Reworking an antibody against a bacterial oxidoreductase

The target is a bacterial oxidoreductase of the Gfo/Idh/MocA family, and the sequence used here may be just one domain of it. The site spans two helices and nearby loops, mixing charged side chains with hydrophobic patches. The binder is an antibody Fv, a pair of heavy-chain and light-chain variable domains.

Target sequence: MKKLRIGLVGAGRMGAFHAETIEKRLSGAELYAVADPVSGAAEKLIHTLGSSAKAYDNPLDMFKDSGVDGVVIASPARTHAENIIRAAQNGKAVFCEKPMAVTIEEADRVIQTVNEYNVPLQVGFNLL

Starting antibody: VH: EVQLQQSGPELVKPGASVKMSCKASGYTLALYETHWVKQKPGQGLEWIGYIFLLDDEIKYNEKFKGKATLTSDKSSSTAYMELSSLASEDSAVYYCARALAYGYFDYWGQGTLVTVSA VL: NIMMTQSPSSLAVSAGEKVTMSCKSSQSVFDSDYMIDFLAWYQQKPGQSPKLLIYWASDRASGVPDRFTGSGSGTDFTLTISSVQAEDLAVYYCHQYYDGYTFGGGTKLEIK

The two are predicted to dock like this:
């Protein structure tokens, strides 16, 4: 049975928790890629975890990677709506930490995009 | 499962130093902040500092700078705290704790009792 | 430095009663980057280490009974125990982790 290949947005403290959860605790999933705009942050997380995941600086490049089945968004809340929208436009299932968006306008755009591209969206605080 | 196993109680004389350990199991130590907390008998909790290997970061409560020294050994999954120049006010239980997501402590060690007596 | 003030310092109630306890911070502990209050509650039973009850002001940690509810935002937070049980005998500490790491003085709960 094939594991779901997960791209993680955010290599900070919250991202590290999600990365370890995906790689070592979730059956049926593996950490395929990590994206963080801070130079070297994704690589450092991947190396420390001992993972074979790919590193990206720009999440948009990760969303275009056909090897990614779904994404986990663990970046600051103000980035959530744009990351959900861009992941959905590339056909990726999305798990995003609360909140989905920081304004009603952004929330409407997220819902419209998710419906248009017919991708799953889950909003929450953790994967367990 | 996640566990933090601390070293045993210490009985020491004023002016001495003590180094205690906190062995982590069930997770990758370097990915999380390891915090240390002091509790004097019958009193509340006081934060000492943390060590975070992923970012090579150590942070101290100003009150404990010069008193506490935090180190960590990734290969043995063990964090350490050394307390120097011990005095009676250093008599306490000392906890290590794992922090998630900017600092709430989801797992605590069982504590190390330090008793400083003349 | 963010100071944390808990009240009352102690209380005694009968099993089955509702208990509320207060935690107030000297500054807001709301983080606008994550849209979360960086406040936790811990339970410390006699002779034991602290145990996480609530994180992010209102989220229950795994295995914590539904009778424990965290609420509040910004500077004013409340822990509620809807129907106190004998095993709830403990000191309850709030903890801010927004700027530095500061604990409240604790609320001691006794069961009659």
């Amino acid at each position: 049975m094939k594991k779901l290949r997960i791209g993680l947005v955010g290599a900070g403290r919250m991202g590290a928790f999600h990365a370890e959860t995906i790689e070592k605790r979730l059956s049926g999933a593996e950490l395929y890629a990590v994206a963080d705009p801070v130079s070297g942050a994704a690589e450092k997380l991947i190396h420390t975890l001992g993972s074979s995941a790919k590193a990206y600086d720009n999440p948009l490049d990760m969303f275009k990677d056909s090897g990614v089945d779904g994404v986990v968004i663990a970046s600051p809340a103000r980035t959530h709506a744009e990351n959900i929208i861009r992941a959905a436009q590339n056909g990726k299932a999305v798990f995003c930490e609360k909140p989905m968006a920081v304004t009603i306008e952004e929330a409407d755009r997220v819902i419209q995009t998710v419906n248009e591209y017919n991708v799953p969206l889950q909003v929450g605080f953790n994967l367990l | 499962e996640v566990q933090l196993q601390q070293s045993g109680p210490e009985l020491v004389k004023p002016g001495a130093s003590v180094k205690m350990s906190c062995k982590a199991s069930g997770y990758t130590l370097a990915l999380y902040e390891t915090h240390w907390v002091k509790q004097k008998p019958g009193q509340g909790l006081e934060w000492i500092g943390y060590i975070f290997l992923l970012d090579d970061e150590i942070k101290y409560n100003e009150k404990f700078k010069g008193k506490a020294t935090l180190t960590s050994d990734k290969s043995s999954s063990t964090a350490y705290m050394e307390l120097s120049s011990l005095a009676s006010e250093d008599s306490a239980v000392y906890y290590c704790a794992r922090a998630l997501a900017y600092g709430y402590f989801d797992y605590w060690g069982q504590g190390t009792l330090v008793t400083v007596s003349a | 430095n963010i100071m944390m003030t808990q009240s009352p310092s102690s209380l005694a109630v009968s099993a089955g009663e509702k208990v509320t306890m207060s935690c107030k911070s000297s500054q807001s502990v709301f983080d606008s980057d994550y849209m979360i209050d960086f406040l936790a509650w811990y339970q410390q039973k006699p002779g034991q280490s602290p145990k996480l009850l609530i994180y992010w002001a209102s989220d229950r940690a795994s295995g914590v009974p539904d009778r424990f509810t965290g609420s509040g935002s910004g500077t004013d937070f409340t822990l509620t125990i809807s129907s106190v049980q004998a095993e709830d005998l403990a000191v309850y500490y709030c903890h801010q982790y927004y700027d530095g790491y500061t604990f409240g003085g604790g609320t001691k709960l006794e069961i009659k």

Residues are numbered sequentially along each chain, with no antibody numbering scheme. All structures and binding changes here are computed, and none has been checked by experiment. A script picks the swaps, and each mutant is built on, and compared with, the running best, which at first is the starting antibody.

1. The first mutant combines heavy-chain Leu31 to Val, Asp55 to Thr and Ala101 to Pro. Leu31, in CDR-H1, rests on the target's Ala16, Glu20, Thr48 and Leu49. Asp55, in CDR-H2, forms a salt bridge with target Arg13, and Ala101, in CDR-H3, touches target Met14. Predicted binding improves, and this becomes the running best. Val31 keeps the old contacts except Thr48, Thr55 gives up the salt bridge and just grazes target Lys44, and Pro101 lies against target Arg13, Met14 and Phe17. Among other shifts, heavy-chain Tyr50 gains a hydrogen bond to Arg13 and heavy-chain Leu54 reaches target Leu45. Proline may help by stiffening the loop and filling more surface, but the three swaps share the credit.

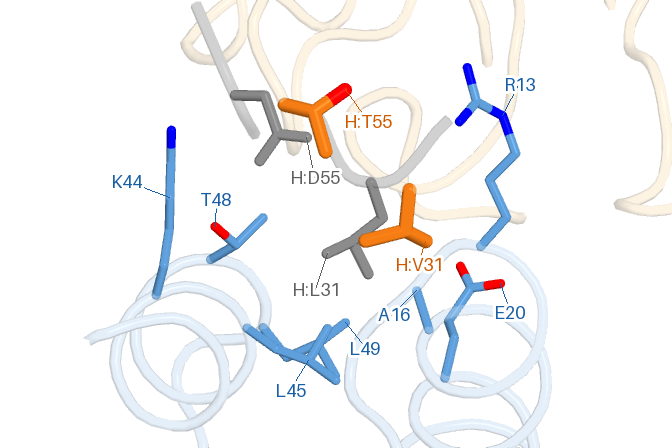
Heavy-chain Leu31 to Val and Asp55 to Thr near target Arg13, Ala16, Glu20, Lys44 and Leu49, with old side chains in gray, new ones in orange and target residues in blue. Each close-up shows one of several predicted models, with close polar atoms joined by dashes; the discussion ignores those that don't recur across predictions.

2. Next come heavy-chain Pro101 to Phe and Tyr102 to Trp. Pro101 covers target Arg13, Met14 and Phe17, while Tyr102 touches target Met14 and Phe125 and hydrogen-bonds to target Glu97. This sequence is predicted to bind far more loosely. No reliable docked arrangement emerges, so there are no new contacts to inspect. Both swaps add bulk and one removes a hydrogen-bonding hydroxyl, so either could upset the fit of CDR-H3.

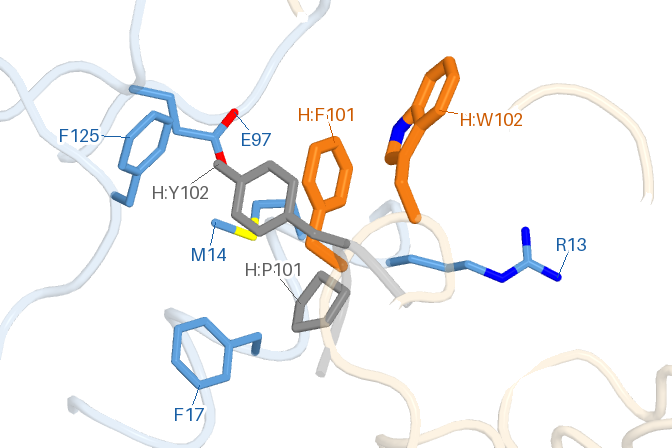
Heavy-chain Pro101 to Phe and Tyr102 to Trp, with target Arg13, Met14, Phe17, Glu97 and Phe125.

3. Heavy-chain Val31 to Asn is paired with Tyr102 to Leu. Val31 sits on target Ala16, Glu20 and Leu49, and Tyr102 links target Met14, Phe125 and Glu97. Swapped into the running best, the pair badly impairs modelled binding, and the antibody's position becomes uncertain. Asparagine brings a polar amide to a partly greasy patch, and leucine cannot hydrogen-bond to Glu97. Either is a plausible cause.

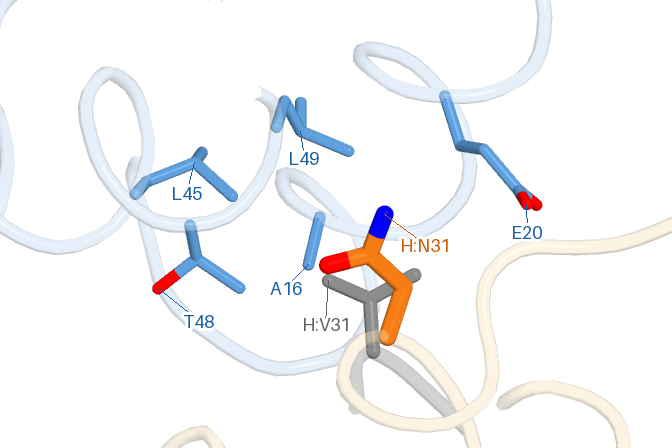
Heavy-chain Val31 to Asn, laid onto the earlier design's pose, near target Ala16, Glu20, Leu45, Thr48 and Leu49.

4. This mutant carries heavy-chain Gly26 to Val, Tyr32 to Val and Pro101 to Met. Gly26 only brushes target Arg25, Tyr32 lies on target Phe17 and Glu20 and hydrogen-bonds to the latter, and Pro101 meets target Arg13, Met14 and Phe17. Following these swaps, predicted binding is sharply reduced, with no trustworthy complex to examine. Losing Tyr32's ring and hydroxyl could be responsible, though replacing a glycine and a proline could also reshape the loops.

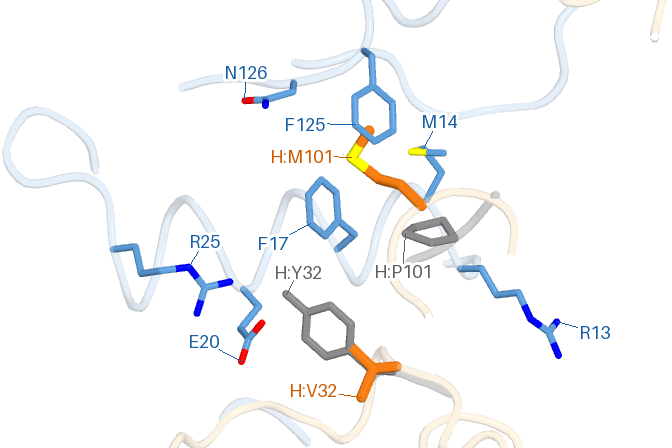
Heavy-chain Pro101 to Met and Tyr32 to Val, laid onto the earlier design's pose, with target Arg13, Met14, Phe17, Glu20 and Arg25.

5. Heavy-chain Leu54 to Thr is tried alone. Leu54, in CDR-H2, nestles against target Lys44, Leu45 and Thr48, and makes a backbone hydrogen bond to Lys44. Benchmarked against the running best, the variant ranks far lower for predicted binding. Its placement is unresolved, but this time one swap carries the blame. Threonine is shorter and more polar, and probably cannot supply the hydrophobic contact that leucine makes with this helix.

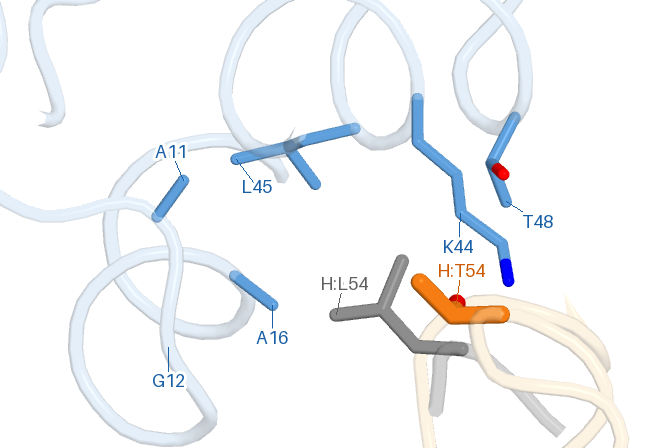
Heavy-chain Leu54 to Thr, with target Ala16, Lys44, Leu45 and Thr48.

6. Heavy-chain Phe52 to Ile changes a CDR-H2 residue whose only target partner is Arg13. The computed verdict is greatly reduced binding, without a dependable pose. Isoleucine is still hydrophobic, so greasiness alone seems insufficient. A flat aromatic ring can lie against arginine's positively charged guanidinium group in a way that a branched aliphatic chain cannot.

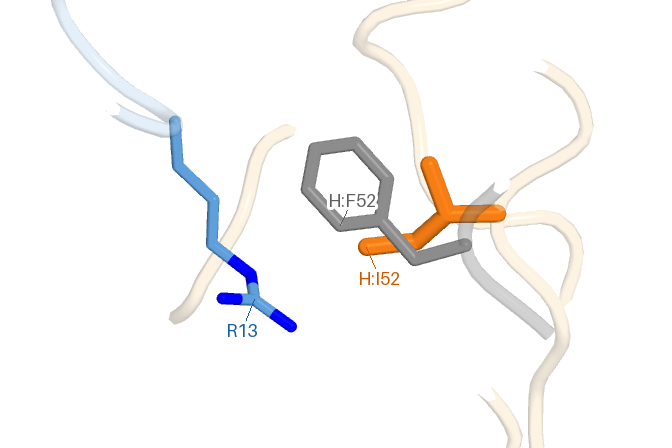
Heavy-chain Phe52 to Ile, laid onto the earlier design's pose, beside target Arg13.

7. Heavy-chain Val31 to Ala comes with Pro101 to Gly. The valine contacts target Ala16, Glu20 and Leu49, and the proline contacts target Arg13, Met14 and Phe17. Predicted binding deteriorates severely, and the antibody finds no convincing seat. Both swaps remove packing surface, and glycine also loosens the backbone, but their effects cannot be separated.

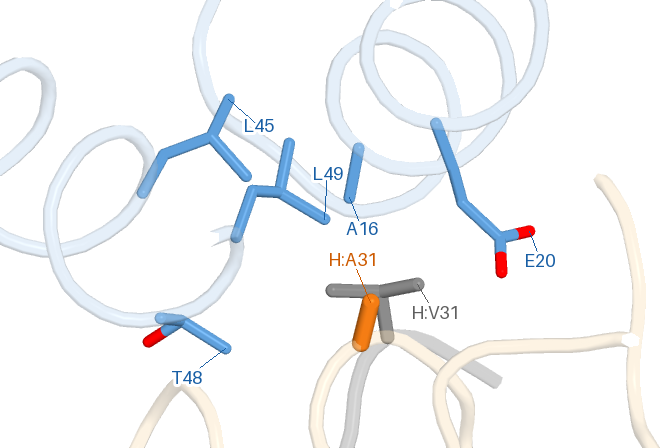
Heavy-chain Val31 to Ala, with target Ala16, Glu20, Leu45, Thr48 and Leu49.

8. Heavy-chain Tyr32 to Thr and Pro101 to Ser alter two residues that both touch target Phe17, with Tyr32 also hydrogen-bonding to target Glu20. The resulting sequence is expected to hold the target much more loosely, and its docking is uncertain. Small polar side chains would probably leave Phe17 poorly covered. Larger, smaller and polar replacements for Pro101 have now all fared badly, although always alongside other swaps.

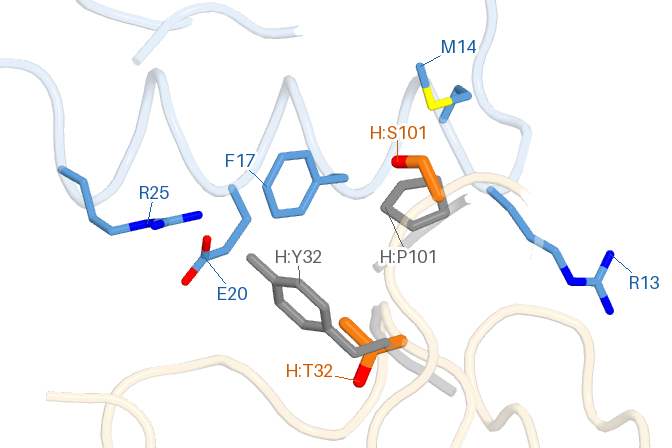
Heavy-chain Pro101 to Ser and Tyr32 to Thr, with target Arg13, Met14, Phe17, Glu20 and Arg25.

9. Heavy-chain Phe52 to Ala trims the side chain that lies against target Arg13 to a methyl group. Placed in the running best, it strongly impairs predicted binding and leaves no credible pose. Alanine is unlikely to clash with anything, so the simplest inference is that the ring itself is missed.

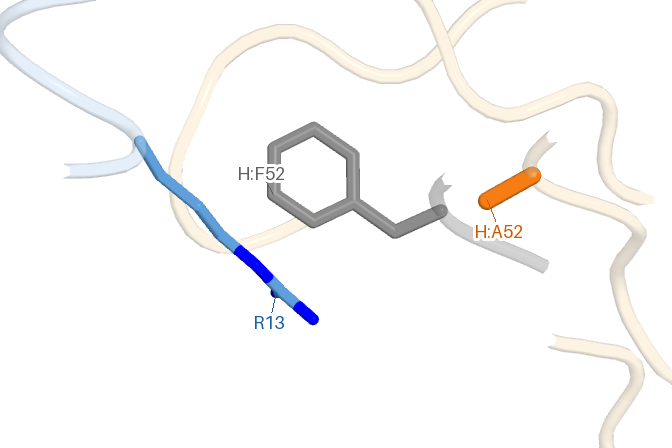
Heavy-chain Phe52 to Ala, beside target Arg13.

10. Here the swaps are heavy-chain Glu33 to Gly, Asp56 to Phe and Tyr104 to Lys. Glu33 packs against target Arg13 and forms a salt bridge with it, Asp56 pairs with target Lys44, and Tyr104 has no consistent target contact. After these changes, modelled binding is greatly reduced and the complex is poorly defined. Removing acids and adding a lysine probably suits this basic patch badly, but no one swap can be singled out.

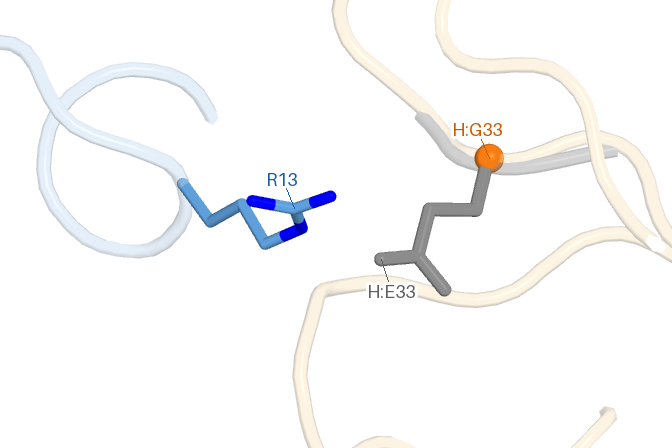
Heavy-chain Glu33 to Gly, laid onto the earlier design's pose, beside target Arg13.

11. Heavy-chain Phe52 to Asp joins Leu54 to Gln. Phe52 leans on target Arg13, and Leu54 on target Lys44, Leu45 and Thr48. Against the running best, this variant ranks far lower in predicted binding, and it cannot be placed with confidence. Aspartate could in principle pair with the arginine, but any such benefit fails to rescue a mutant that has lost both hydrophobic side chains.

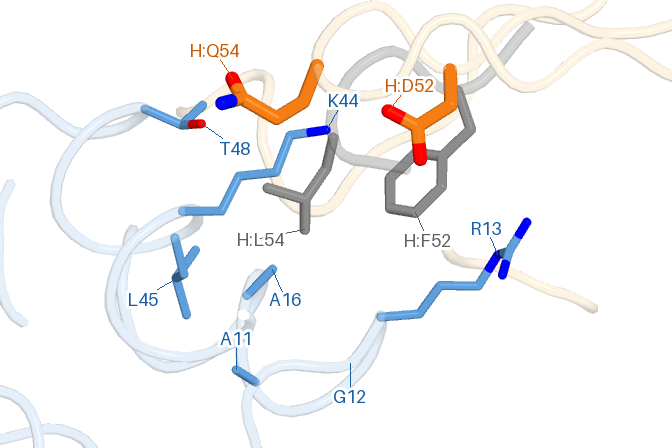
Heavy-chain Leu54 to Gln and Phe52 to Asp, laid onto the earlier design's pose, with target Arg13, Lys44, Leu45 and Thr48.

12. Heavy-chain Tyr50 to Glu replaces a CDR-H2 residue that hydrogen-bonds to target Arg13. The predicted verdict is reduced binding, a clear loss though a milder one than the preceding drops. Glu50 hardly reaches Arg13 and forms no salt bridge. The lost hydrogen bond need not be the cause: heavy-chain Glu33 and Glu57 already serve this arginine, and another acid nearby, lacking a partner, may be costly.

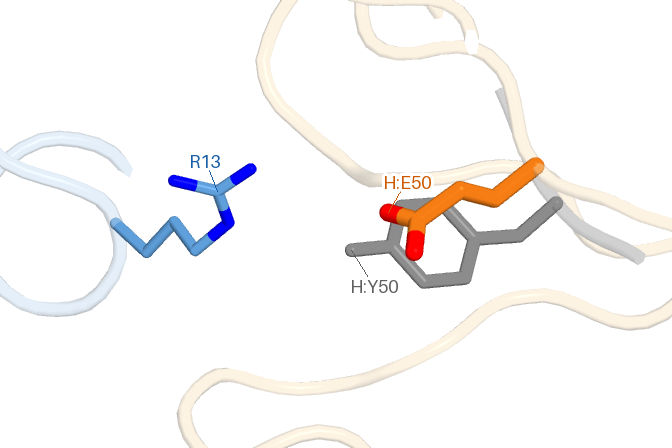
Heavy-chain Tyr50 to Glu, beside target Arg13.

13. Heavy-chain Phe52 to Gln puts an amide in place of the ring next to target Arg13. Computed binding deteriorates steeply, again with no settled pose. Isoleucine, alanine and glutamine have each now fallen short as single swaps. They differ in size and polarity, which points to the aromatic ring they all lack.

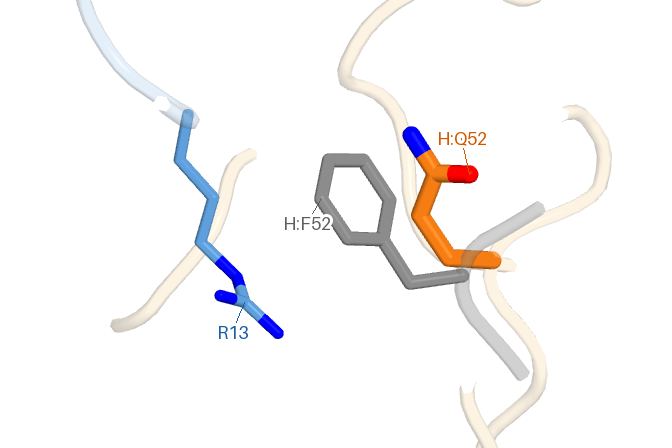
Heavy-chain Phe52 to Gln, laid onto the earlier design's pose, beside target Arg13.

14. Light-chain Ile36 to Glu changes a CDR-L1 residue that has no regular contact with the target. The sequence containing it is predicted to bind more tightly and becomes the running best. Glu36 forms a salt bridge with target Lys98 and rests against target Phe125, while light-chain Asp33 picks up packing with target Ala77. The likely reason is that an idle position now offers a complementary charge within reach of the lysine, without sacrificing a target contact of its own.

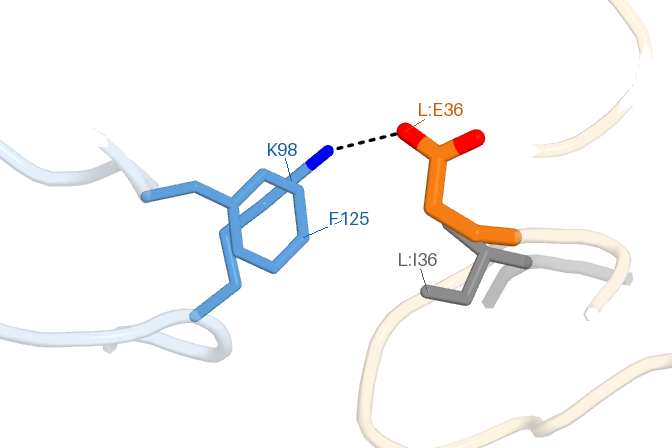
Light-chain Ile36 to Glu, with target Lys98 and Phe125.

15. Heavy-chain Leu53 to Pro is combined with Glu57 to Asp, both in CDR-H2. Leu53 only skims target Lys44, and Glu57 makes a salt bridge with target Arg13. Swapped into the running best, the pair boosts predicted binding and is carried forward. Asp57 keeps the salt bridge, and Pro53 makes no lasting target contact. Meanwhile heavy-chain Asp56 loses its bridge to Lys44, and heavy-chain framework residue Lys74 comes close to that same positive charge. These contacts do not explain the gain. A stiffer loop or a shorter, less mobile acid might, but neither swap is tested alone.

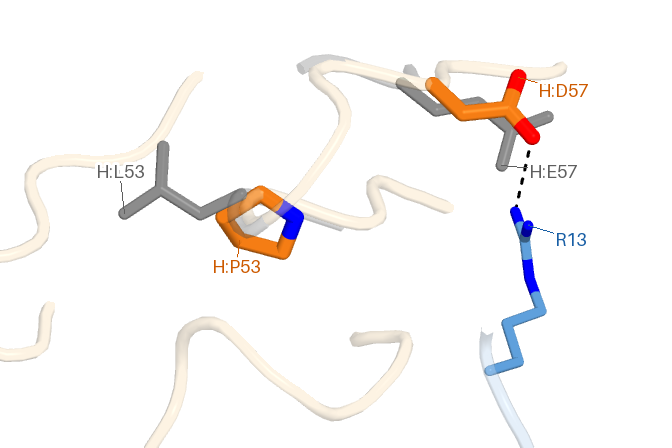
Heavy-chain Glu57 to Asp and Leu53 to Pro, with target Arg13.

16. Heavy-chain Tyr50 to Leu revisits the residue that hydrogen-bonds to target Arg13. Following the swap, predicted binding is essentially unaltered, and the running best keeps its tyrosine. Leu50 makes only a glancing contact with Arg13, so the hydrogen bond appears dispensable. That suggests the earlier glutamate suffered from its charge or its poor hydrophobic packing.

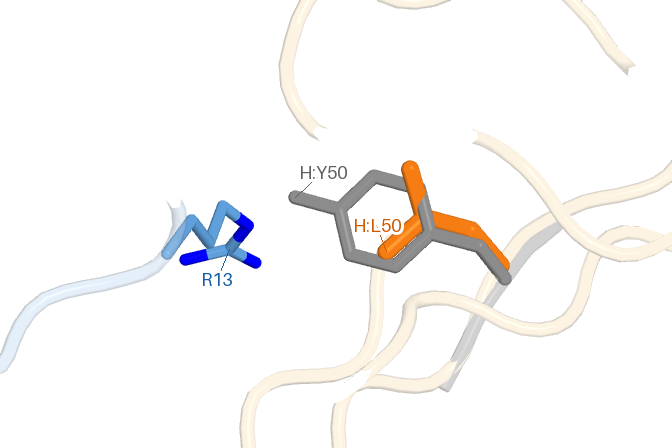
Heavy-chain Tyr50 to Leu, beside target Arg13.

The overall best design is mutant 15. It carries heavy-chain Leu31 to Val, Leu53 to Pro, Asp55 to Thr, Glu57 to Asp and Ala101 to Pro, plus light-chain Ile36 to Glu. It is predicted to bind far better than the starting antibody, with a confidently modelled interface.

Final antibody: VH: EVQLQQSGPELVKPGASVKMSCKASGYTLAVYETHWVKQKPGQGLEWIGYIFPLTDDIKYNEKFKGKATLTSDKSSSTAYMELSSLASEDSAVYYCARALPYGYFDYWGQGTLVTVSA VL: NIMMTQSPSSLAVSAGEKVTMSCKSSQSVFDSDYMEDFLAWYQQKPGQSPKLLIYWASDRASGVPDRFTGSGSGTDFTLTISSVQAEDLAVYYCHQYYDGYTFGGGTKLEIK

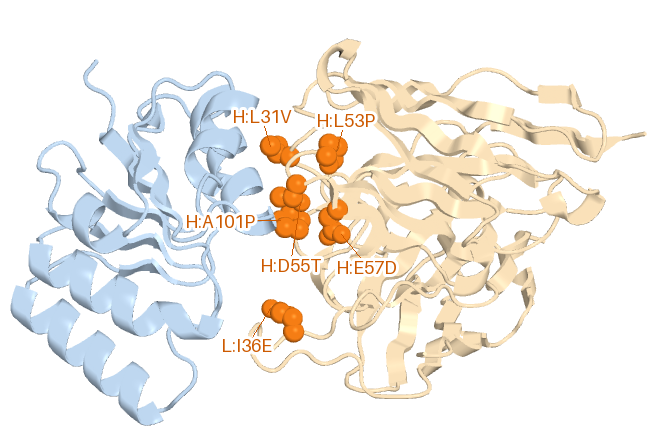
The whole final complex, with the target in pale blue, the antibody in pale orange and the side chains that differ from the start as orange spheres.

So what does this target want? The predictions favor surrounding its Arg13 with an aromatic ring at heavy-chain 52 and acids at heavy-chain 33 and 57. They also favor leucine at heavy-chain 54, against target Lys44, Leu45 and Thr48, and glutamate at light-chain 36, opposite target Lys98. Phe52, Leu54 and Glu36 have the firmest support, since single swaps isolate each.

Along the target helix that holds Met14, Ala16, Phe17 and Glu20, the favored heavy-chain residues are a compact hydrophobic Val31, an aromatic, hydrogen-bonding Tyr32 and a rigid Pro101, with Tyr102 reaching over to target Glu97. The evidence for these comes only from combined swaps. Heavy-chain 50 accepts tyrosine or leucine.

The predictions argue against removing the ring at heavy-chain 52, putting a small polar residue at heavy-chain 54, or remodelling the side chains that cover target Phe17. They also warn against adding an acid just because a positive charge is nearby: glutamate is favored at light-chain 36, where it reaches a partner, and disfavored at heavy-chain 50, where it forms no salt bridge.